The target was MTA/SAH nucleosidase from Bacillales.

Target sequence: MTHYIFDMDGTLFQTNAVLARALEDVFHDLRQEGRWEGETPLALYQQIMGVSLPEVWKTLLPDFSAADQQAADLKFRRSLEQAVEAGHGQLYPGTVELLARLKQVGHRVFIASNGWPSYLSAIVSTYGLEAYIDHVYSIEDIASGDKSALVREICQTHDITSGYVVGDRLSDFKAAHANGLVAIGCQFDFAQEQELAVADRVVQELRAVY

Starting minibinder sequence: SDDPARIFQILLKAFRRLARRAERDPGGKNAKSRRAWLEAIRRILRRLLRQHPDEFADEVDQEL

Structure prediction before any mutation:
Amino acid sequence: MTHYIFDMDGTLFQTNAVLARALEDVFHDLRQEGRWEGETPLALYQQIMGVSLPEVWKTLLPDFSAADQQAADLKFRRSLEQAVEAGHGQLYPGTVELLARLKQVGHRVFIASNGWPSYLSAIVSTYGLEAYIDHVYSIEDIASGDKSALVREICQTHDITSGYVVGDRLSDFKAAHANGLVAIGCQFDFAQEQELAVADRVVQELRAVY
Amino acid sequence: SDDPARIFQILLKAFRRLARRAERDPGGKNAKSRRAWLEAIRRILRRLLRQHPDEFADEVDQEL
Repeated sequence: MTHYIFDMDGTLFQTNAVLARALEDVFHDLRQEGRWEGETPLALYQQIMGVSLPEVWKTLLPDFSAADQQAADLKFRRSLEQAVEAGHGQLYPGTVELLARLKQVGHRVFIASNGWPSYLSAIVSTYGLEAYIDHVYSIEDIASGDKSALVREICQTHDITSGYVVGDRLSDFKAAHANGLVAIGCQFDFAQEQELAVADRVVQELRAVY
Repeated sequence: SDDPARIFQILLKAFRRLARRAERDPGGKNAKSRRAWLEAIRRILRRLLRQHPDEFADEVDQEL
């Protein structure tokens, strides 16, 4: 028996389609209100989405007030949850099979994500992951804002001294190493080659994790 | 959480791509929006340069 701590977005869940839909919903509403002309800046969003959502809105809506940027953020978050609940996203191939196999063998499975709790809950519920996950943790569940601190909280709460962090970004691999865990990198949609070099192993598909 | 160097590199890459797109298509229907986005990103990058003068290369300051 050992422990697996998974990231959600870009590791288990293919977030691109629901993000694009949520961004389109925001700009559709702005056009209907007469506050936007031209296309939805999907390409620019995809280039900058590694920054925080407040920075995204300062960049995409530079002529909007802070209050209106916050309103766009709220709309985006609600639209994203709705797109997930409507089934407009999908898991990466092999997600359910991998998680079911880990549980069948007797390993413990956790989620550590930068996503907010209701977004993560929408994914877990809509795609039937409840039976395979021991607990879901959001970065918003802790006072400190980094992934390493989140993984430390998980390890302390569940008495984890060995195991794996599975993710696609540098923050996942640093979180593994800061907590004495093995980093497995997923070379998927958001992964960057220089970041994957920090992982202890790199996989091209989830089947290869176990 | 938000590493200034990481934010700077992401936004600088986006700025360069957007600037190249603006040169290729200066009169399209999105030209006004691209100019606004370029100025917004430039302002953020300049703020990060001022806040972290020893962390970012001086040559990119000329670009901004």

All structures and effects on binding described here came from computed models of the complex, not from measurements.

The first candidate, p.Leu12Met, was expected to bind about as well as the starting design. Neither leucine nor methionine at this position in the binder's first helix kept up a contact with the target, which probably explains why exchanging one hydrophobic side chain for another mattered so little. The starting design remained the incumbent.

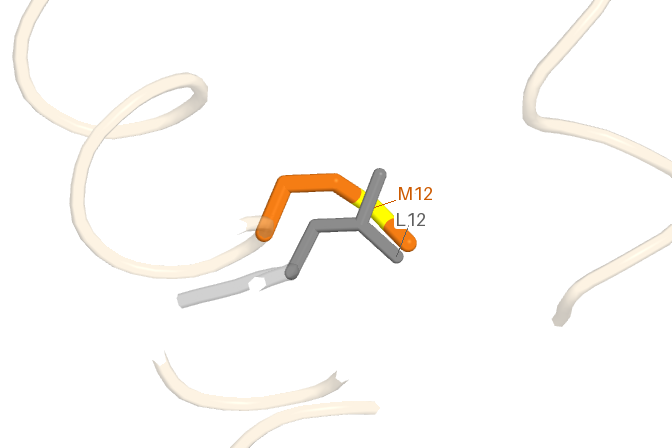
The p.Leu12Met swap, with the old side chain in gray and the new one in orange; target residues, blue in close-ups, are too distant to appear here. Throughout, dashed lines are the polar contacts of just the one model drawn; some don't hold up in repeat predictions, and the text doesn't count them.

With p.Asn30Met/p.Ile41Val, both in the second helix, the prediction was a weaker binder. Asn30 had rested against target Glu39 and hydrogen-bonded to its side chain and backbone, while Ile41 had packed against target Thr59. The variant could not be placed reliably on the target. Methionine lacks asparagine's hydrogen-bonding amide and valine has less reach than isoleucine, so either swap could have been responsible. Neither was kept.

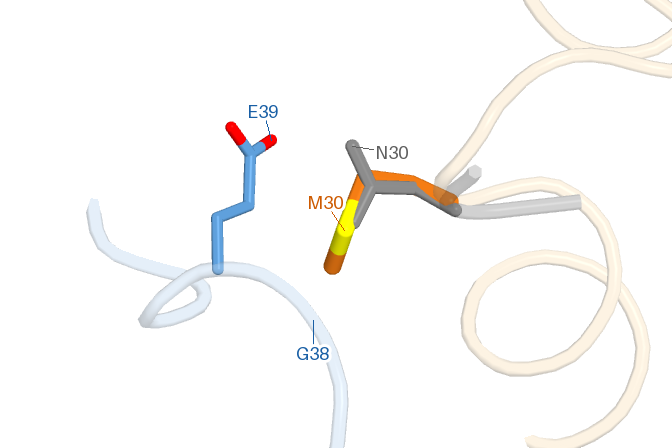
The p.Asn30Met swap near target Gly38 and Glu39, with the variant laid onto the incumbent's pose.

The candidate p.Ile10Met/p.Ser33Glu was also expected to be a weaker binder. Ile10, in the first helix, had sat against target Ile48, Gly50 and Val51, whereas Ser33, in the second, had only grazed target Trp36 and Glu37. No dependable binding position emerged for the variant. A flexible methionine may have fitted the hydrophobic patch less well, or the new glutamate may have been repelled by Glu37. The incumbent stayed.

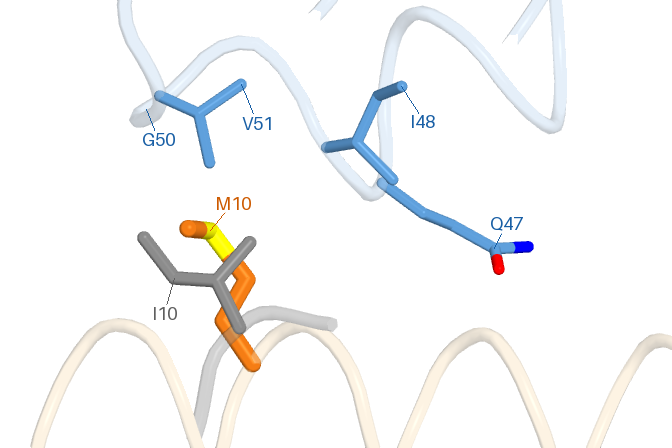
The p.Ile10Met swap beside target Gln47, Ile48, Gly50 and Val51.

Next came p.Asp2Leu/p.Ala36Glu, which was predicted to bind more weakly and was dropped. Asp2, in the binder's N-terminal loop, had brushed target Ser52, and Ala36, in the second helix, had lain at the edge of contact with target Pro62 and Asp63. Such light contacts did little to explain why the variant's placement became uncertain, although putting an acid near Asp63 was a possible cause.

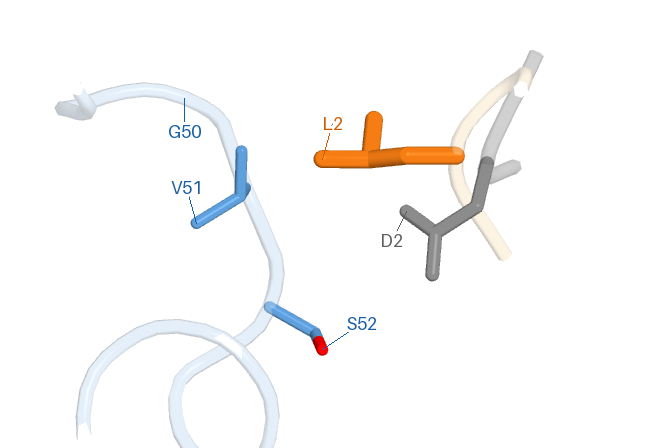
The p.Asp2Leu swap with target Gly50, Val51 and Ser52.

On its own, p.Leu11Ser was expected to give a weaker binder. Leu11 had packed from the first helix against target Ile48, and with serine there the modelled complex had no trustworthy arrangement. A small polar side chain covers a hydrophobic neighbour poorly, so this position seemed to need nonpolar bulk. Leucine was retained.

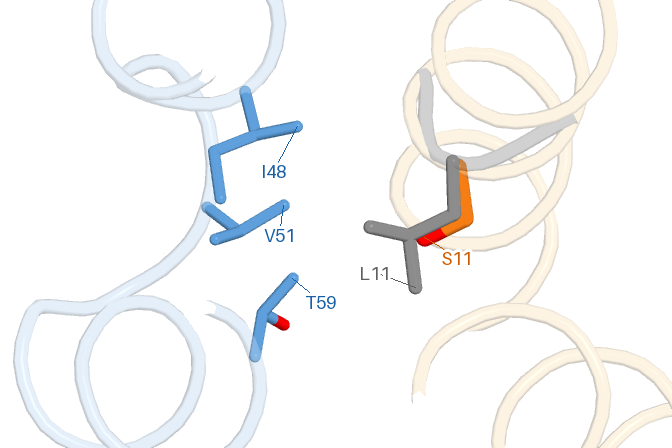
The p.Leu11Ser swap near target Ile48, Val51 and Thr59, with the variant superimposed on the incumbent's pose.

The swap p.Arg6Tyr was expected to give a stronger binder. Arg6, in the first helix, had hydrogen-bonded to the backbone of target Gly50, but it had also held a positive charge close to target Arg169. Tyrosine lay against Gly50 and formed a hydrogen bond with Arg169. Replacing a likely repulsion with a favorable polar contact plausibly accounted for the gain, and this candidate became the incumbent.

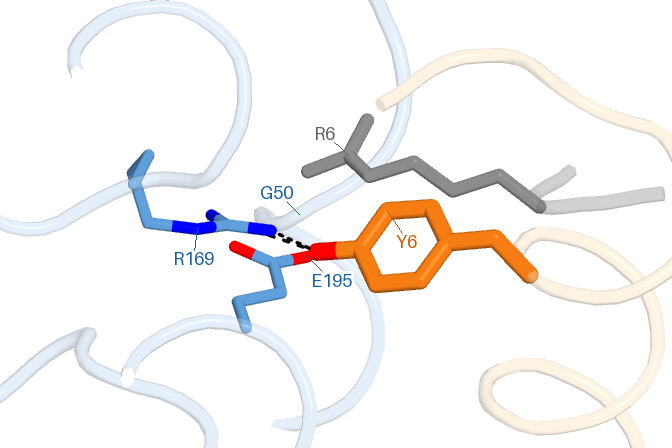
The p.Arg6Tyr swap among target Gly50, Arg169 and Glu195.

At the same position, p.Tyr6Glu was predicted to make a stronger binder still. Glutamate gave up the tyrosine's packing on target Gly50 and formed a salt bridge with target Arg169, although it also came near the like charge of target Glu195. Elsewhere, binder Ser1 gained a backbone-to-backbone hydrogen bond with Gly50, binder Leu11 reached target Val51, and binder Asn30 lost a hydrogen bond to target Glu39. The progression from positive to neutral to negative suggested that complementing Arg169 mattered most at position 6. Glu6 was carried forward.

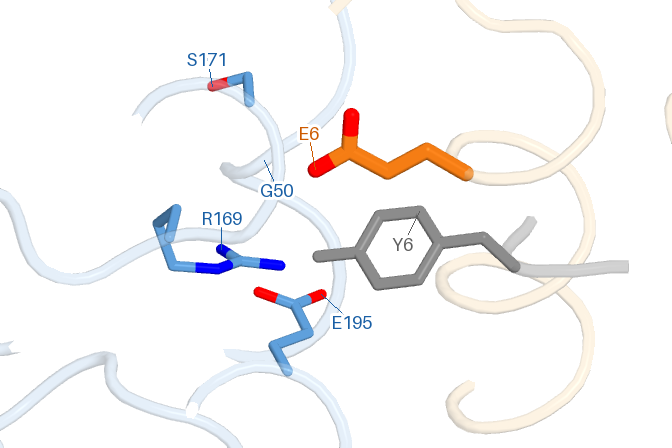
The p.Tyr6Glu swap with target Gly50, Arg169, Ser171 and Glu195.

Expected binding was essentially unchanged by p.Gln9Asn. The swap shortened an amide side chain in the first helix that had no lasting contact with the target before or after, so there was apparently little to gain or lose. The incumbent kept Gln9.

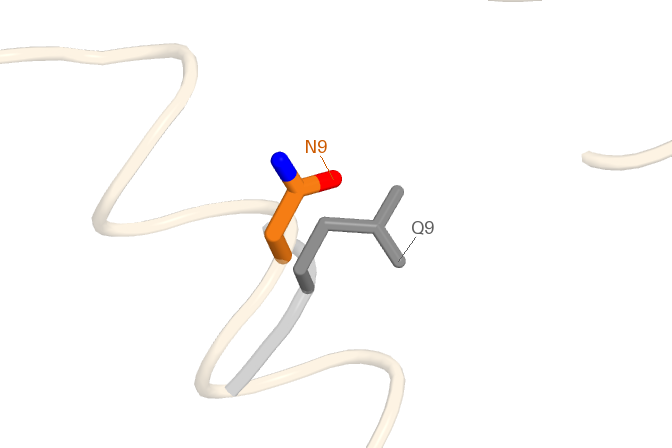
The p.Gln9Asn swap, with no target residue near enough to be drawn.

The pair p.Ser1Asn/p.Ile7Thr was expected to produce a weaker binder. In the incumbent, Ser1 had made its backbone hydrogen bond with target Gly50, and Ile7, in the first helix, had packed against target Val51. The variant sat differently on the target, with Asn1 only skimming target Asp189 and Thr7 only skimming target Gln47. Because both residues changed and the binder moved, the loss could not be assigned to either swap. The pair was set aside.

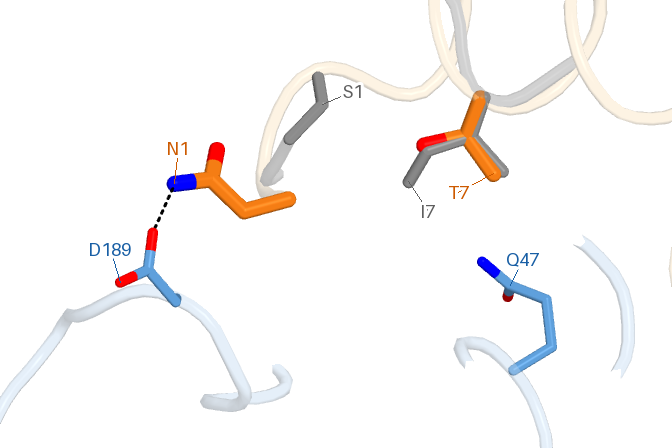
The p.Ser1Asn/p.Ile7Thr swaps with target Gln47 and Asp189, the old binder laid onto the new pose.

For p.Lys13Arg/p.Arg17Lys, the expectation was a much weaker binder. Position 13 had no stable target contact with either side chain. Arg17 had lain against target Gln47, whereas Lys17, in an altered binding arrangement, packed against target Glu39 and formed a salt bridge with it. Both first-helix swaps preserved charge, so side-chain shape or hydrogen-bonding geometry may have mattered. The new salt bridge was not enough to compensate, and the incumbent stood.

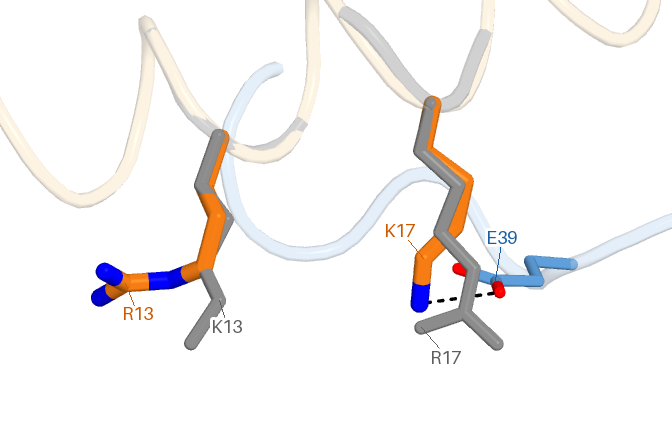
The p.Lys13Arg/p.Arg17Lys swaps with target Glu39, the old binder superimposed on the new pose.

The candidate p.Asp2Tyr was predicted to be a weaker binder. In this incumbent, Asp2 had made only glancing contact with target Gly145. Tyrosine packed against target Val51 and Ser52, and binder Lys29 picked up contact with target Glu39. However, binder Ser1 lost its backbone hydrogen bond to target Gly50, and binder Trp37 came away from target Pro62. Accommodating the ring may have cost more than its packing returned, and the incumbent was unchanged.

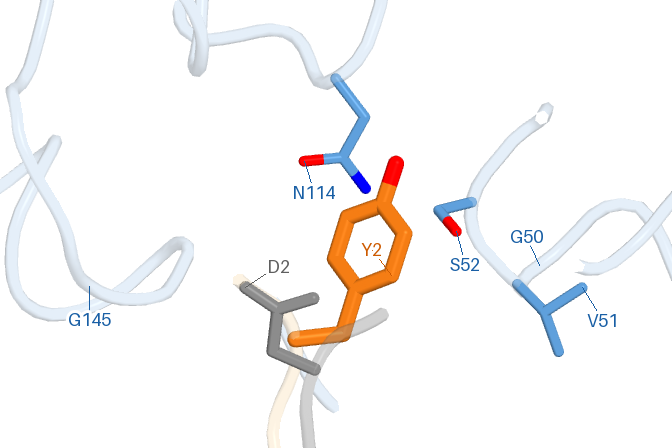
The p.Asp2Tyr swap with target Gly50, Val51, Ser52, Asn114 and Gly145.

With p.Ile7Leu/p.Trp37Asn, the design was expected to be a far weaker binder. Ile7 had touched target Val51. Trp37, in the second helix, had nestled among target Trp36, Pro41, Leu44, Leu60 and Pro62 and hydrogen-bonded to the Leu60 backbone. The variant found no convincing position on the target and was discarded. Asparagine could hardly fill the space of an indole ring, which made it the likelier cause, though the swap at position 7 may have contributed.

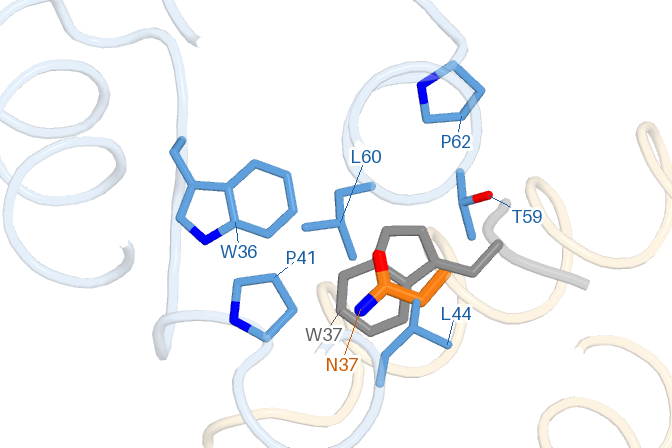
The p.Trp37Asn swap among target Trp36, Pro41, Leu44, Thr59, Leu60 and Pro62.

The combination p.Asp2Tyr/p.Ile7Thr was expected to be a much stronger binder and became the incumbent. Where Asp2 had merely brushed target Gly145, Tyr2 packed against target Ser52, Asn114 and Ile139, while Thr7 preserved isoleucine's contact with target Val51. Tyrosine alone had been unfavorable in the same incumbent, so Thr7 made the difference in that setting, despite the poor result when it accompanied Asn1. Threonine is branched like isoleucine but smaller and more polar, and it may have let the N-terminal loop settle more comfortably. The value of a swap evidently depended on its neighbours.

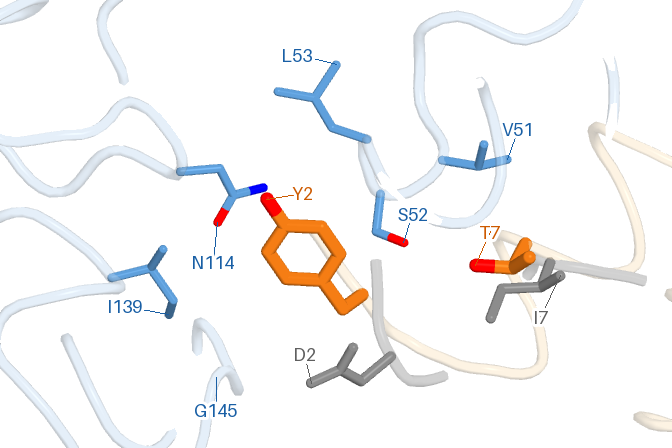
The p.Asp2Tyr/p.Ile7Thr swaps with target Val51, Ser52, Leu53, Asn114, Ile139 and Gly145.

Tried alone, p.Lys13Arg was predicted to make neither a stronger nor a weaker binder. Lys13 by now hydrogen-bonded to target Gln192. Arginine lost that bond and stood near the positive charge of target Arg169. Those contacts would have suggested a penalty, so they did not explain the neutral result. Lys13 stayed.

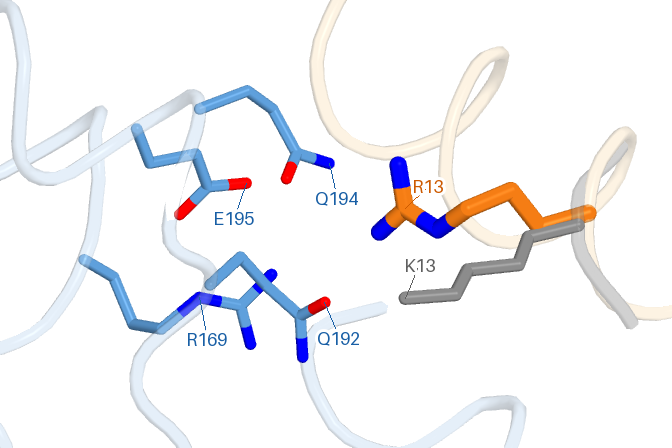
The p.Lys13Arg swap near target Arg169, Gln192, Gln194 and Glu195.

When p.Gln9Asn was repeated on this incumbent, expected binding again stayed about level. Gln9 had no consistent partner, and asparagine only just reached target Gln194, in keeping with a position at the rim of the interface. The swap was not adopted.

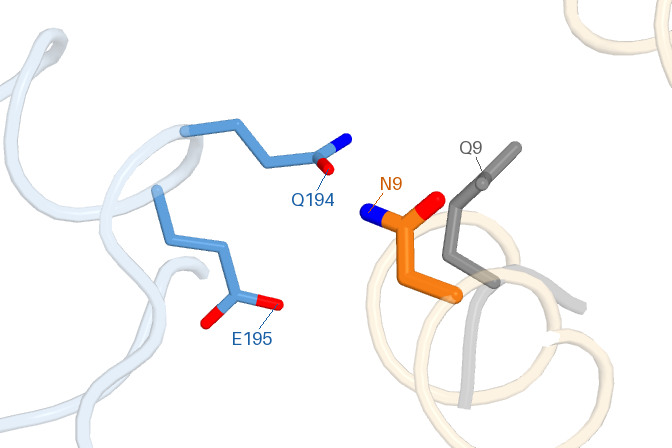
The p.Gln9Asn swap beside target Gln194 and Glu195.

In the second helix, p.Ser33Gln/p.Ala36Lys yielded what was expected to be a stronger binder. Ser33 had lacked a regular contact, but the longer glutamine packed against target Trp36. Ala36 had scarcely met target Pro62, whereas lysine formed a salt bridge with target Asp63. Added reach and complementary charge could both have helped, and their shares were not separated. The result fitted the earlier unfavorable candidates that carried glutamate at one or the other position. Both swaps entered the incumbent.

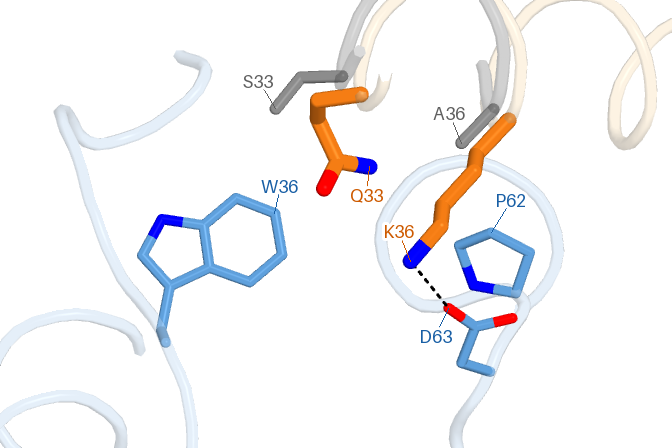
The p.Ser33Gln/p.Ala36Lys swaps with target Trp36, Pro62 and Asp63.

The candidate p.Leu11Trp/p.Lys13Asn was expected to be a weaker binder. Tryptophan kept leucine's contacts with target Ile48 and Val51 and extended to target Glu55 and Thr59. Asn13 lost the lysine's hydrogen bond to target Gln192 and only grazed target Gln194. Binder Asp3 and Glu6 gained packing against target Lys174 and Leu170, respectively, while binder Ala40 lost touch with target Pro62. The bulky ring may have disturbed the seating of the helices, or the change at position 13 may have been costly. Broader contact did not bring a better prediction, and neither swap was kept.

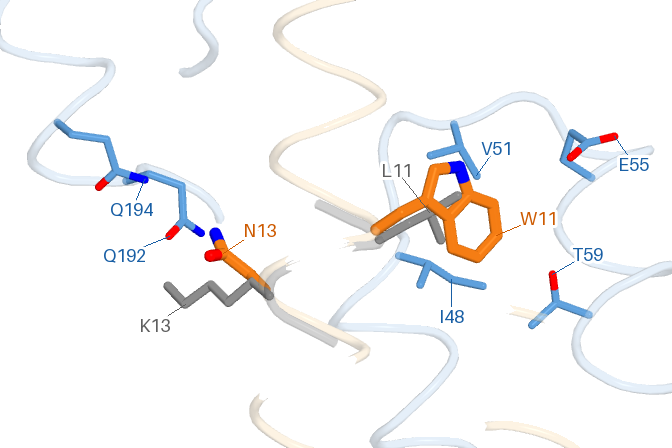
The p.Leu11Trp/p.Lys13Asn swaps with target Ile48, Val51, Glu55, Thr59, Gln192 and Gln194.

After p.Tyr2Gln, the design was predicted to bind about as well as the incumbent. Tyr2 had at this stage packed against target Val51, Ser52 and Asn114, while glutamine made only faint contact with target Ser52 and Gly145. The ring therefore seemed dispensable in this setting, which cautioned against crediting its packing for the earlier large gain. The incumbent retained Tyr2.

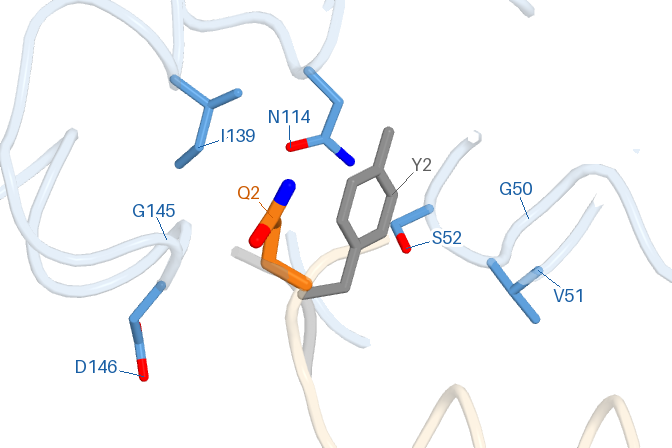
The p.Tyr2Gln swap with target Gly50, Val51, Ser52, Asn114, Ile139, Gly145 and Asp146.

The best design overall carried p.Asp2Tyr/p.Arg6Glu/p.Ile7Thr/p.Ser33Gln/p.Ala36Lys. It was expected to be a much stronger binder than the starting design, and its interface was modelled with confidence.

Final sequence: SYDPAETFQILLKAFRRLARRAERDPGGKNAKQRRKWLEAIRRILRRLLRQHPDEFADEVDQEL

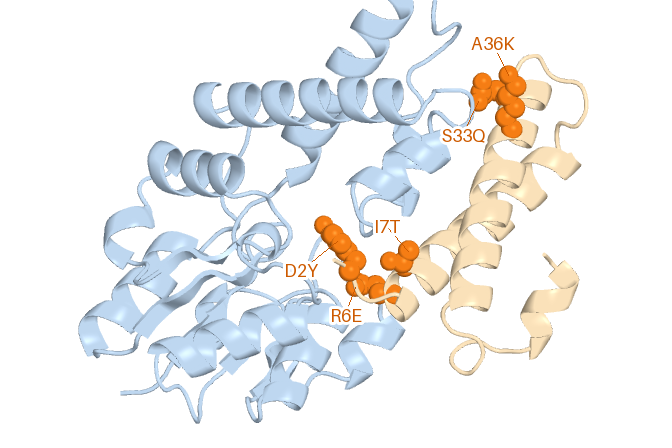
The whole final complex, with the target in pale blue, the binder in pale orange and the side chains that differ from the start as orange spheres.

Taken together, the predictions favored hydrophobic contacts from both binder helices, bordered by complementary charges. In the first helix, the aliphatic Ile10 and Leu11 covered the target's Ile48 and Val51 patch. In the second, the large aromatic Trp37 lay among target Trp36, Pro41, Leu44 and Leu60, supported by Ala40, Ile41 and Ile44 along target Lys58, Thr59 and Pro62. The clearest charge preference was for an acid at binder position 6, facing target Arg169. Binder Asp3, Lys36 and Arg47 formed salt bridges with target Lys174, Asp63 and Glu55, respectively, though none was tested alone. Longer polar side chains reached other partners, with binder Gln33 meeting target Trp36 and binder Arg17 meeting target Gln47. Threonine was favored at position 7 alongside Tyr2, after which glutamine served about equally at position 2.

Binder positions 9, 12 and 13 tolerated conservative single swaps. The predictions argued against arginine at position 6, serine at 11, and Tyr2 while Ile7 remained. On the less certain evidence of paired swaps, they also disfavored shrinking Trp37, enlarging Leu11, replacing Ile10, Arg17, Asn30 or Ile41, and placing acids at binder positions 33 or 36.